The target is a metallo-beta-lactamase domain-containing protein from the Terrabacteria group.

Target sequence: MKLTENIYLVGGGPFGLSHEFDSSIYLVDCGNDFVLIDTGAGIDTYKIIDNVKKDGLNPEKISYIFLTHSHADHSSGAAELQKKLGAEVCISEIEADLLSSDDEKKLQLDVAKRSGLYSPDYTFKPCKASKLLKHNALIKVGKFTFRSIVVPGHSKGSICYYAELPEGKTLFTGDVVFFDGAIGLLNCEGSSLSDYREYINRIEDLNIEILLPGHFVFSLSNSDRHIKKAINSLRLLGIPKNFI

Starting minibinder: MSDNSQLAKVINYLASLAEKVTKSKNAKGHDVYAFVFADEGNPDPDIVIVQTLVWKGELFVDFKEELARRQ

Predicted structure:
């Protein structure tokens, strides 16, 4: 579904657009090349490609896959799409080993299954990333430049992808920050409130117009308020609003 | 292919998270959906506007005019 001039929502389980385990999946039309932001849970991944085609877009133009982090609902479709499309899979250098792992405990997938996020028979599909990203890496794709902003908190290598699009300053936040300033804190290894407090300032003062998170509501205007609310909450003594 | 079913799915999910949904038309006659999201104990609810244009069964999103109308 087209959201803006250059941004499309092409997957999301709660939306009913793709498999029920999928996070939100975005596509950016960069002209001759497309970027796909996240890849879902690796179940019925063809639905993502079908949605791209339904929007009148050529999926062969997806030259980059930007992973926000290695959690299964975001990254488990990456290996299939990399092979099918020849796209370059990008992730934080910090999460590359998790992305390529088949160790369920290392992936925290055993905890996620006990929490009811996946069926007991669900399996993660490892992927070898094509490109490892550092904090503030710049990636030019067609007519746009993306900045990878590493914000530890939800996971150690979570990336917010920033771009200055014609429709406004845009942030793809994965599970770092959600609508209404909710954060993505989990009771698992790699998720940390102290990391959130230390690193959340990396997305301060971007003055974003458009917020595109991995779950729940997206916002297409005046979205810096959600970032400010999260930062302010993290600077207080209380426990911040959490996404679950 | 135009797919009004995808628009309906997105509107239905956003509405399931919202306190209130209103449908209006902008100055060009395009459909606009405004979603009110409230936080418990917050007197100023968060408001997200998703402006949609349906033309010949194709979905377009234009939210700038609705923001100007709300002031």
């Amino acid at each position: 579904m087209k959201l803006t001039e250059n941004i499309y929502l092409v997957g999301g389980g709660p939306f009913g657009l793709s498999h029920e385990f999928d996070s939100s999946i975005y596509l950016v039309d960069c002209g001759n090349d497309f970027v796909l932001i996240d890849t879902g849970a690796g179940i019925d991944t063809y639905k993502i490609i079908d949605n791209v085609k339904k929007d009148g877009l050529n999926p062969e133009k997806i030259s980059y896959i930007f992973l926000t982090h290695s959690h299964a609902d975001h990254s488990s479709g990456a290996a299939e799409l990399q092979k099918k499309l020849g796209a370059e899979v990008c992730i934080s250098e910090i999460e590359a080993d998790l992305l390529s792992s088949d160790d369920e405990k290392k992936l925290q997938l055993d905890v996620a299954k006990r929490s009811g996020l996946y069926s007991p028979d669900y399996t993660f599909k490892p992927c070898k990333a094509s490109k490892l990203l550092k904090h503030n890496a710049l990636i030019k794709v067609g007519k746009f430049t993306f900045r990878s902003i590493v914000v530890p908190g939800h996971s150690k290598g979570s990336i917010c992808y920033y771009a200055e699009l014609p429709e406004g300053k845009t942030l793809f936040t994965g599970d770092v920050v959600f609508f209404d300033g909710a954060i993505g804190l989990l009771n698992c290894e790699g998720s940390s409130l102290s990391d959130y407090r230390e690193y959340i300032n990396r997305i301060e003062d971007l003055n974003i117009e458009i917020l595109l998170p991995g779950h729940f509501v997206f916002s297409l205007s005046n979205s810096d308020r959600h970032i400010k609310k999260a930062i302010n909450s993290l600077r207080l003594l209380g426990i911040p609003k959490n996404f679950i | 292919m135009s797919d009004n079913s995808q628009l309906a799915k997105v509107i239905n999910y956003l509405a399931s998270l919202a306190e209130k949904v209103t449908k209006s038309k902008n100055a060009k006659g395009h459909d606009v959906y405004a979603f009110v999201f409230a936080d418990e104990g917050n007197p100023d609810p968060d408001i997200v506007i998703v402006q949609t244009l349906v033309w010949k069964g194709e979905l377009f999103v234009d939210f700038k005019e609705e923001l100007a109308r709300r002031q």

Every structure and outcome here comes from computation, and nothing has been measured at the bench.

## Candidate 1

We begin in the binder's first helix, with L to I at position 7 and V to R at position 10. Both original residues touch the target's M1, and V10 also meets its F15 and F218. The pair ranks worse than the starting design, and the model cannot place it reliably. A long, charged arginine probably suits that oily patch poorly, though the changes are not separated.

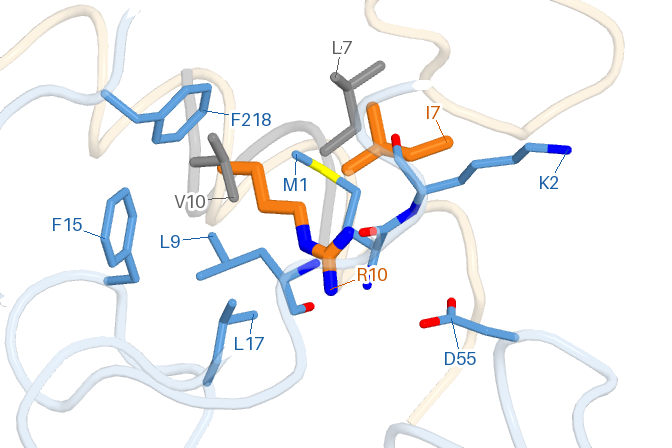
The changes at binder positions 7 and 10 appear near target M1, F15 and F218, with old side chains gray, new ones orange and target residues blue. These views use one predicted model apiece and draw its polar contacts as dashes; some don't hold up in repeat predictions, and the text doesn't count them.

## Candidate 2

Next come Q to S at position 6 and F to V at position 37. Q6 rests against target L17 and hydrogen-bonds to N51, while F37, on a strand, covers target F179 and V217. Predicted binding is reduced, and the pose is uncertain. Both replacements are smaller, so either might leave a gap.

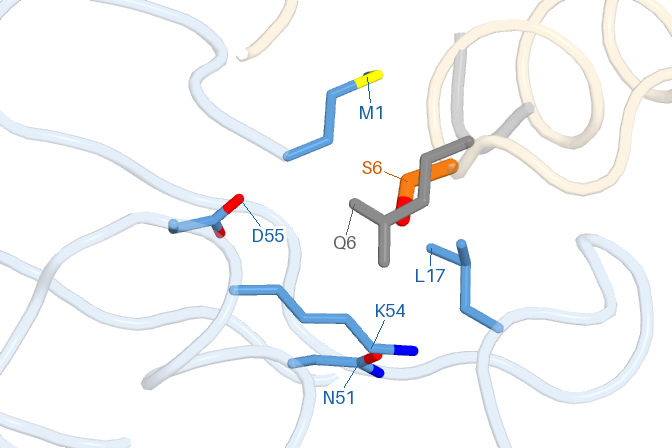
Q to S at position 6, near target L17 and N51.

## Candidate 3

Now we pair Q to V at position 6 with L to Y at position 17. Q6 reaches target L17 and N51, and the binder's own L17 lies against target F216 and V217. This underperforms in silico, with no dependable placement. Valine may be too short, or tyrosine too bulky.

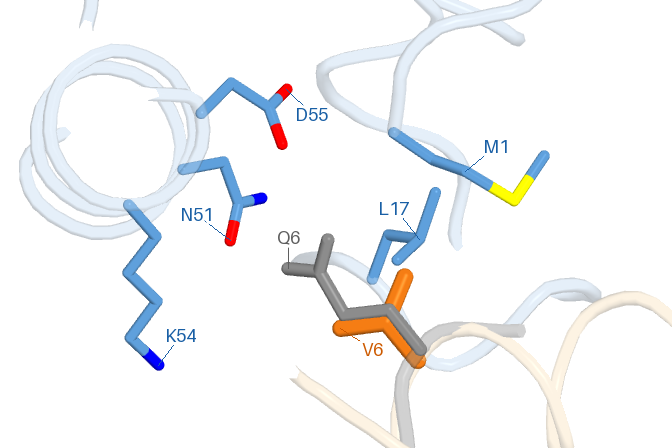
Q to V at position 6, near target M1, L17 and N51.

## Candidate 4

Here is L to A at position 7, trimming a side chain that touches target M1. Predicted binding is essentially unchanged. Alanine only grazes M1 and the pose shifts: binder V10 leaves target F218, while binder D46 gains a salt bridge to target R225. The leucine seems dispensable, but we keep the starting design.

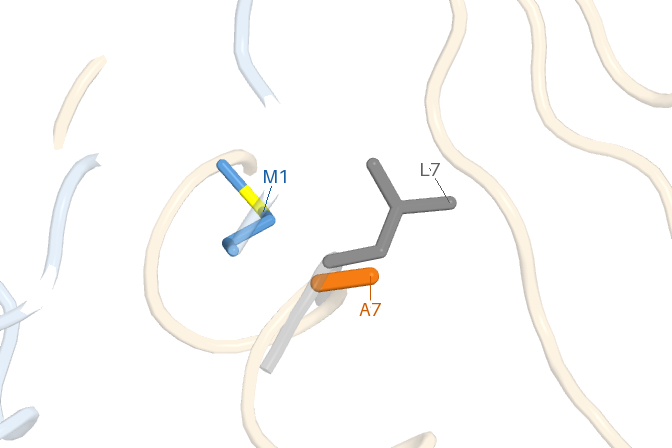
L to A at position 7, beside target M1.

## Candidate 5

Take K to M at position 9 with V to N at position 10. K9 brushes target F15, G16 and L17, and V10 sits among target M1, F15 and F218. The combination is computed to be unfavorable, and its pose is unresolved. Again a polar residue faces that hydrophobic patch, a plausible cause, although methionine may contribute.

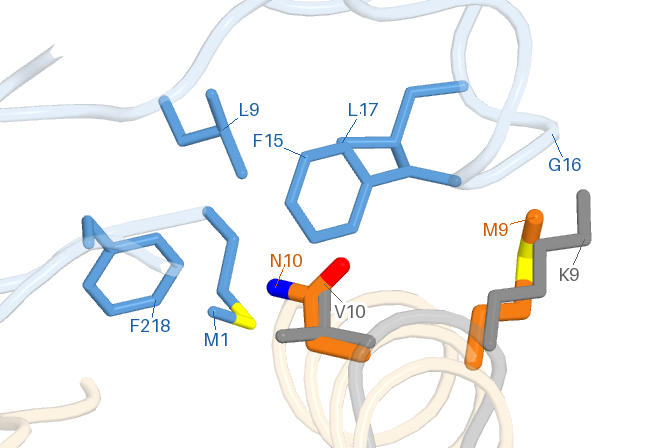
The changes at positions 9 and 10, overlaid on the earlier pose near target F15, L17 and F218.

## Candidate 6

Moving to the binder's fourth strand, we try E to D at position 65, where the glutamate has no consistent target contact. The candidate ranks better and becomes the current lead. The pose shifts, and D65 lightly touches target R225. An acid suits an arginine neighbor, but so faint a contact hardly explains the gain.

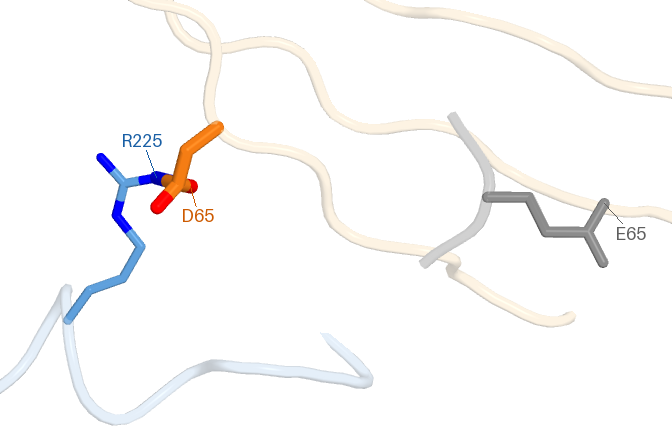
E to D at position 65, near target R225.

## Candidate 7

The next changes are L to I at position 59 and V to L at position 61. In the current lead, L59 contacts target M1 and F218, and V61 contacts target L220. The modelled interaction gets weaker, and no trustworthy pose emerges. Both changes preserve hydrophobicity, so side-chain shape may matter at one or both sites.

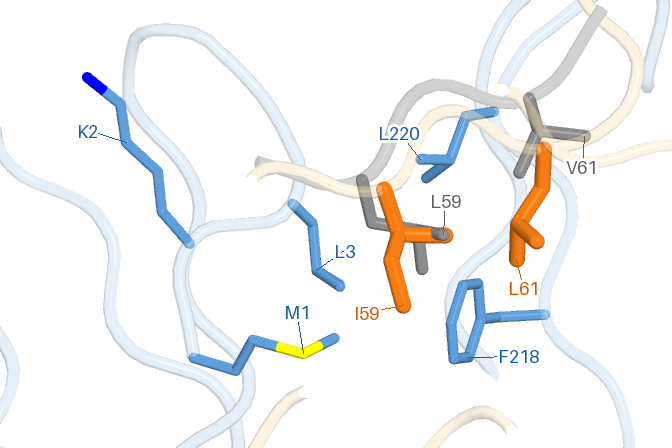
The changes at positions 59 and 61, overlaid on the earlier pose near target M1, F218 and L220.

## Candidate 8

Consider K to D at position 56 and D to G at position 62. K56, in a loop, has no lasting target contact, and D62, on the fourth strand, just grazes target S221. Predicted binding is greatly improved, and both changes carry forward into the current lead.

Neither new residue holds a contact, but the pose shifts. Binder L14 gains target F218, and the backbone of binder E40 hydrogen-bonds to target D180 and K229. Meanwhile, binder V48 leaves target F179, and binder L59 leaves target M1. Glycine's flexibility or the altered charges may allow better seating, but we cannot credit either change alone.

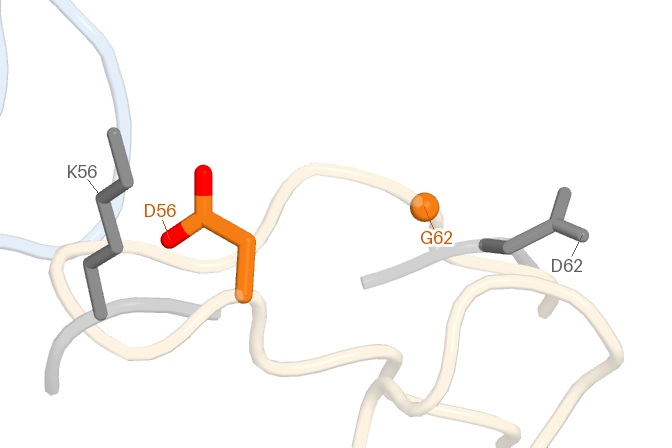
The changes at positions 56 and 62, with no target residue near enough to draw.

## Candidate 9

Back in the helix, we make V to I at position 10 and Y to F at position 13. V10 meets target M1, F15 and F218, and Y13 meets target P14, F15 and F216. The result ranks about level, so the current lead stays. Both replacements keep those partners and I10 adds target L9, though contacts slip elsewhere, including binder L14 with target F218. Staying hydrophobic appears sufficient here, without the tyrosine hydroxyl.

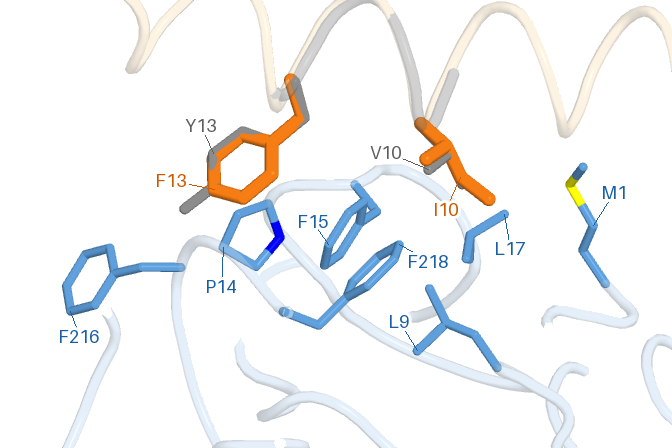
The changes at positions 10 and 13, among target L9, P14, F15, F216 and F218.

## Candidate 10

What about F to Y at position 63? This residue lies against target T4, L220 and S221, with a backbone hydrogen bond to S221. The modelled interaction holds steady, and the change is not kept. Tyrosine retains all these contacts, while binder K9 loses its hydrogen bond to target G16. The shared ring and backbone presumably do the work.

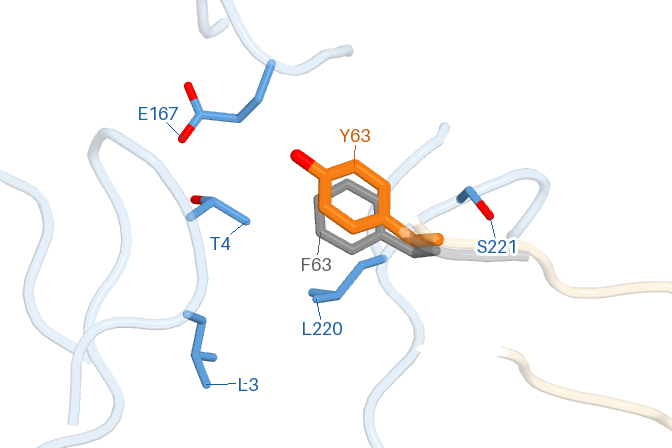
F to Y at position 63, near target T4, L220 and S221.

## Candidate 11

Now we combine E to R at position 58 and L to K at position 67. E58 skims target K2, and L67 leans on target R225. This ranks far worse than the current lead. R58 has no stable contact, and K67 only brushes target S221. The pose shifts, pulling binder Q6 and L7 from target M1, and binder V10 from target F218. Both changes put positive charge where a basic target residue was nearby, so repulsion is a reasonable guess.

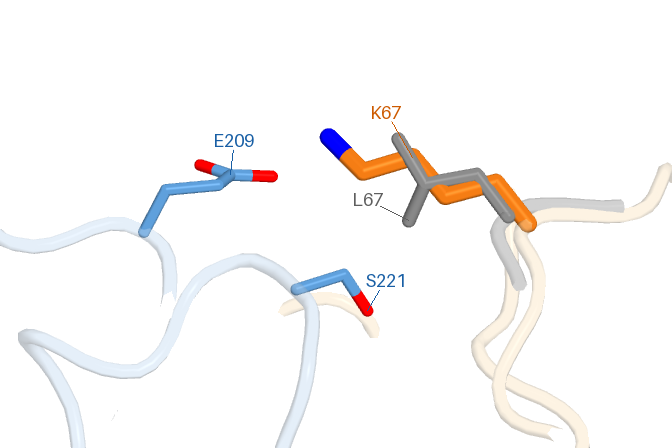
L to K at position 67, with target E209 and S221.

## Candidate 12

We turn to Q to M at position 6. The glutamine touches target L17 and hydrogen-bonds to target N51 and the M1 backbone. In silico, the candidate performs much like the current lead, which stays. Methionine gives up those bonds but nestles against target M1, L17, N51 and K54. With serine and valine in mind, reach may matter more than polarity.

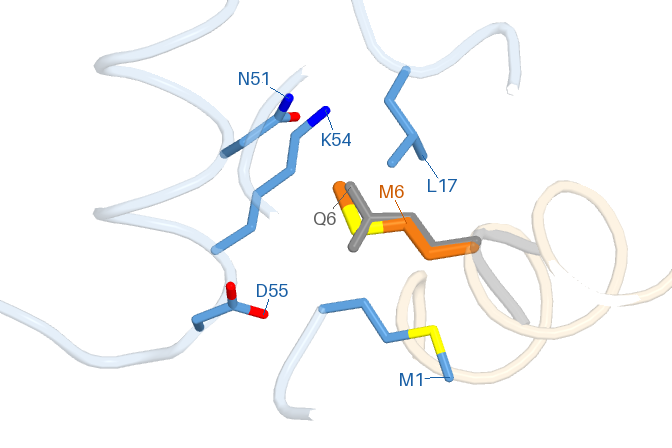
Q to M at position 6, among target M1, L17, N51 and K54.

## Candidate 13

Next is D to E at position 39, a loop residue that forms a salt bridge with target K229 while sitting near the like-charged target D180. Predicted binding hardly moves, and we keep aspartate. Glutamate preserves both the attraction and the repulsion, which likely explains the tie.

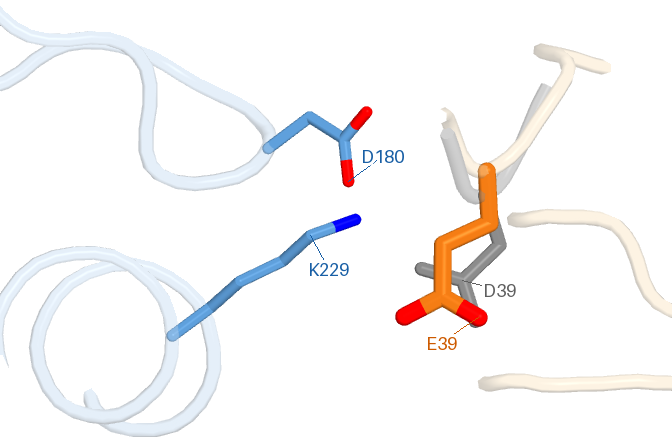
D to E at position 39, near target D180 and K229.

## Candidate 14

Near the binder's N-terminus, we try S to D at position 2, where serine makes no regular target contact. The ranking is about the same, so the current lead stands. Aspartate finds no partner either, and its charge probably just faces solvent.

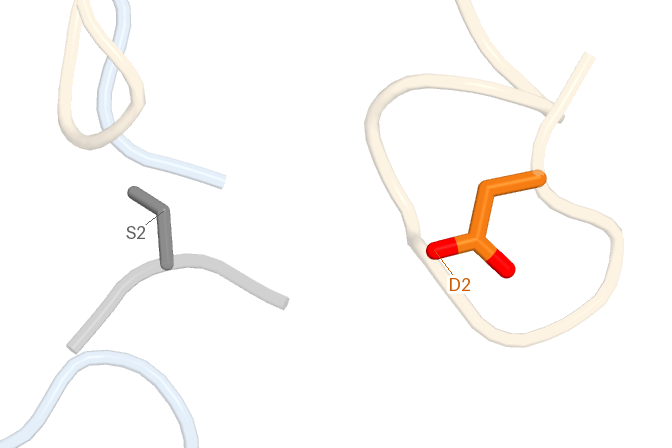
S to D at position 2, with no target residue within drawing range.

## Candidate 15

This candidate joins K to L at position 9 with D to E at position 39. K9 touches target L17 and hydrogen-bonds to the target's G16 backbone, while D39 pairs with target K229, close to D180. Together they are computed to be neutral and are not adopted. L9 merely skims target F15, G16 and L17, and E39 keeps the salt bridge. Since E39 was neutral alone, the lysine's bond seems to add little.

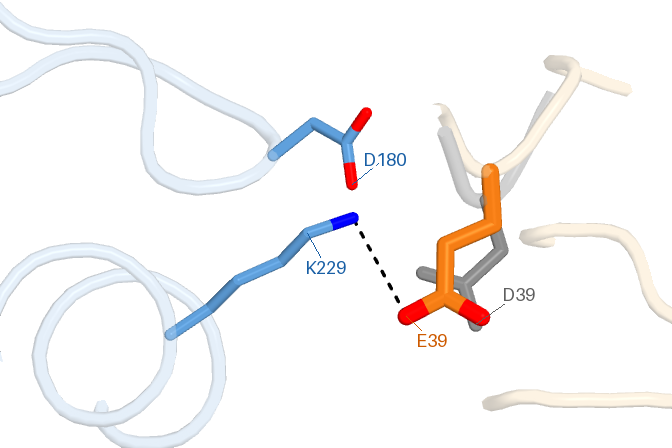
D to E at position 39, with target D180 and K229.

## Candidate 16

Here we make L to P at position 67, replacing the leucine that rests on target R225. The modelled interaction is about as strong as before, and the current lead remains. Proline makes only glancing contact with R225. Snug packing here looks optional, which fits a charge explanation for candidate 11 without proving it.

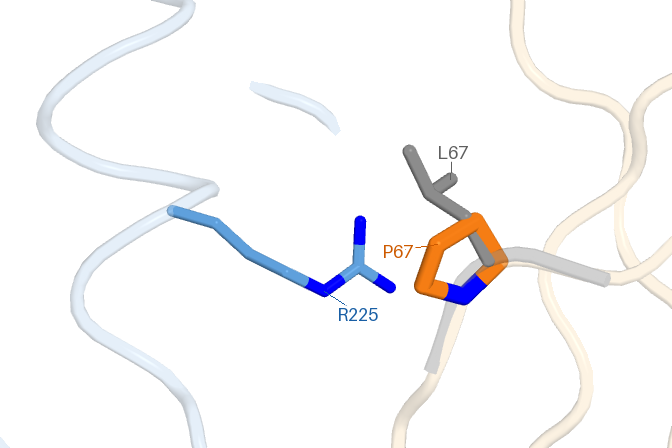
L to P at position 67, beside target R225.

## Candidate 17

Now take L to G at position 7 and F to L at position 37. L7 contacts target M1, and F37 contacts target F179 and V217. Predicted binding is roughly unchanged, and neither change is kept. G7 scarcely reaches M1, while L37 keeps both partners. Binder F63 gains target S219, but binder L59 loses target T4, and binder F60 loses target L220 and its backbone bond to L3. Leucine appears large enough for position 37.

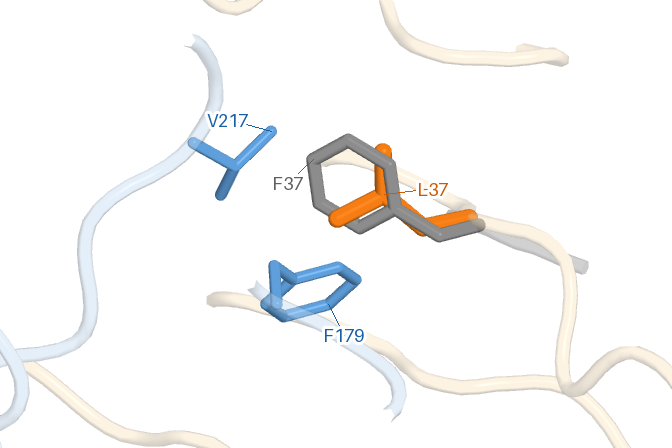
F to L at position 37, against target F179 and V217.

## What the predictions favor

The best design overall is candidate 8, which ranks far better than the start and has a confidently modelled interface. It carries K to D at position 56, D to G at position 62 and E to D at position 65.

Final sequence: MSDNSQLAKVINYLASLAEKVTKSKNAKGHDVYAFVFADEGNPDPDIVIVQTLVWDGELFVGFKDELARRQ

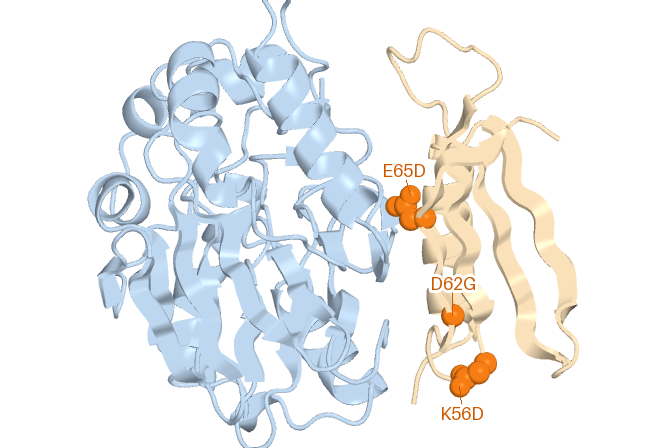
The final complex, with the target pale blue, the binder pale orange and side chains that differ from the start as orange spheres.

The predictions favor hydrophobic binder residues at positions 10, 13, 14 and 17, covering the target's F15, F216, V217 and F218. They also favor a long side chain at binder position 6, phenylalanine or leucine at 37 against target F179, and an aromatic ring at 63 against target L220. Binder F60 adds packing and a backbone bond to target L3.

Around this core, the model prefers acids facing the target's basic residues: binder D39 with K229, E40 with K241 and D65 with R225. In the final pose, D65 also hydrogen-bonds to target S219 and H226. Keep D56 and G62 together, since their predicted benefit comes as a pair and seems indirect. Binder positions 2 and 7 look forgiving.

The things to avoid all come from paired changes, so they remain tentative: polar or charged residues at binder position 10, short side chains at 6 and 37, tyrosine at 17, reshaping 59 and 61 together, and above all positive charge at 58 and 67.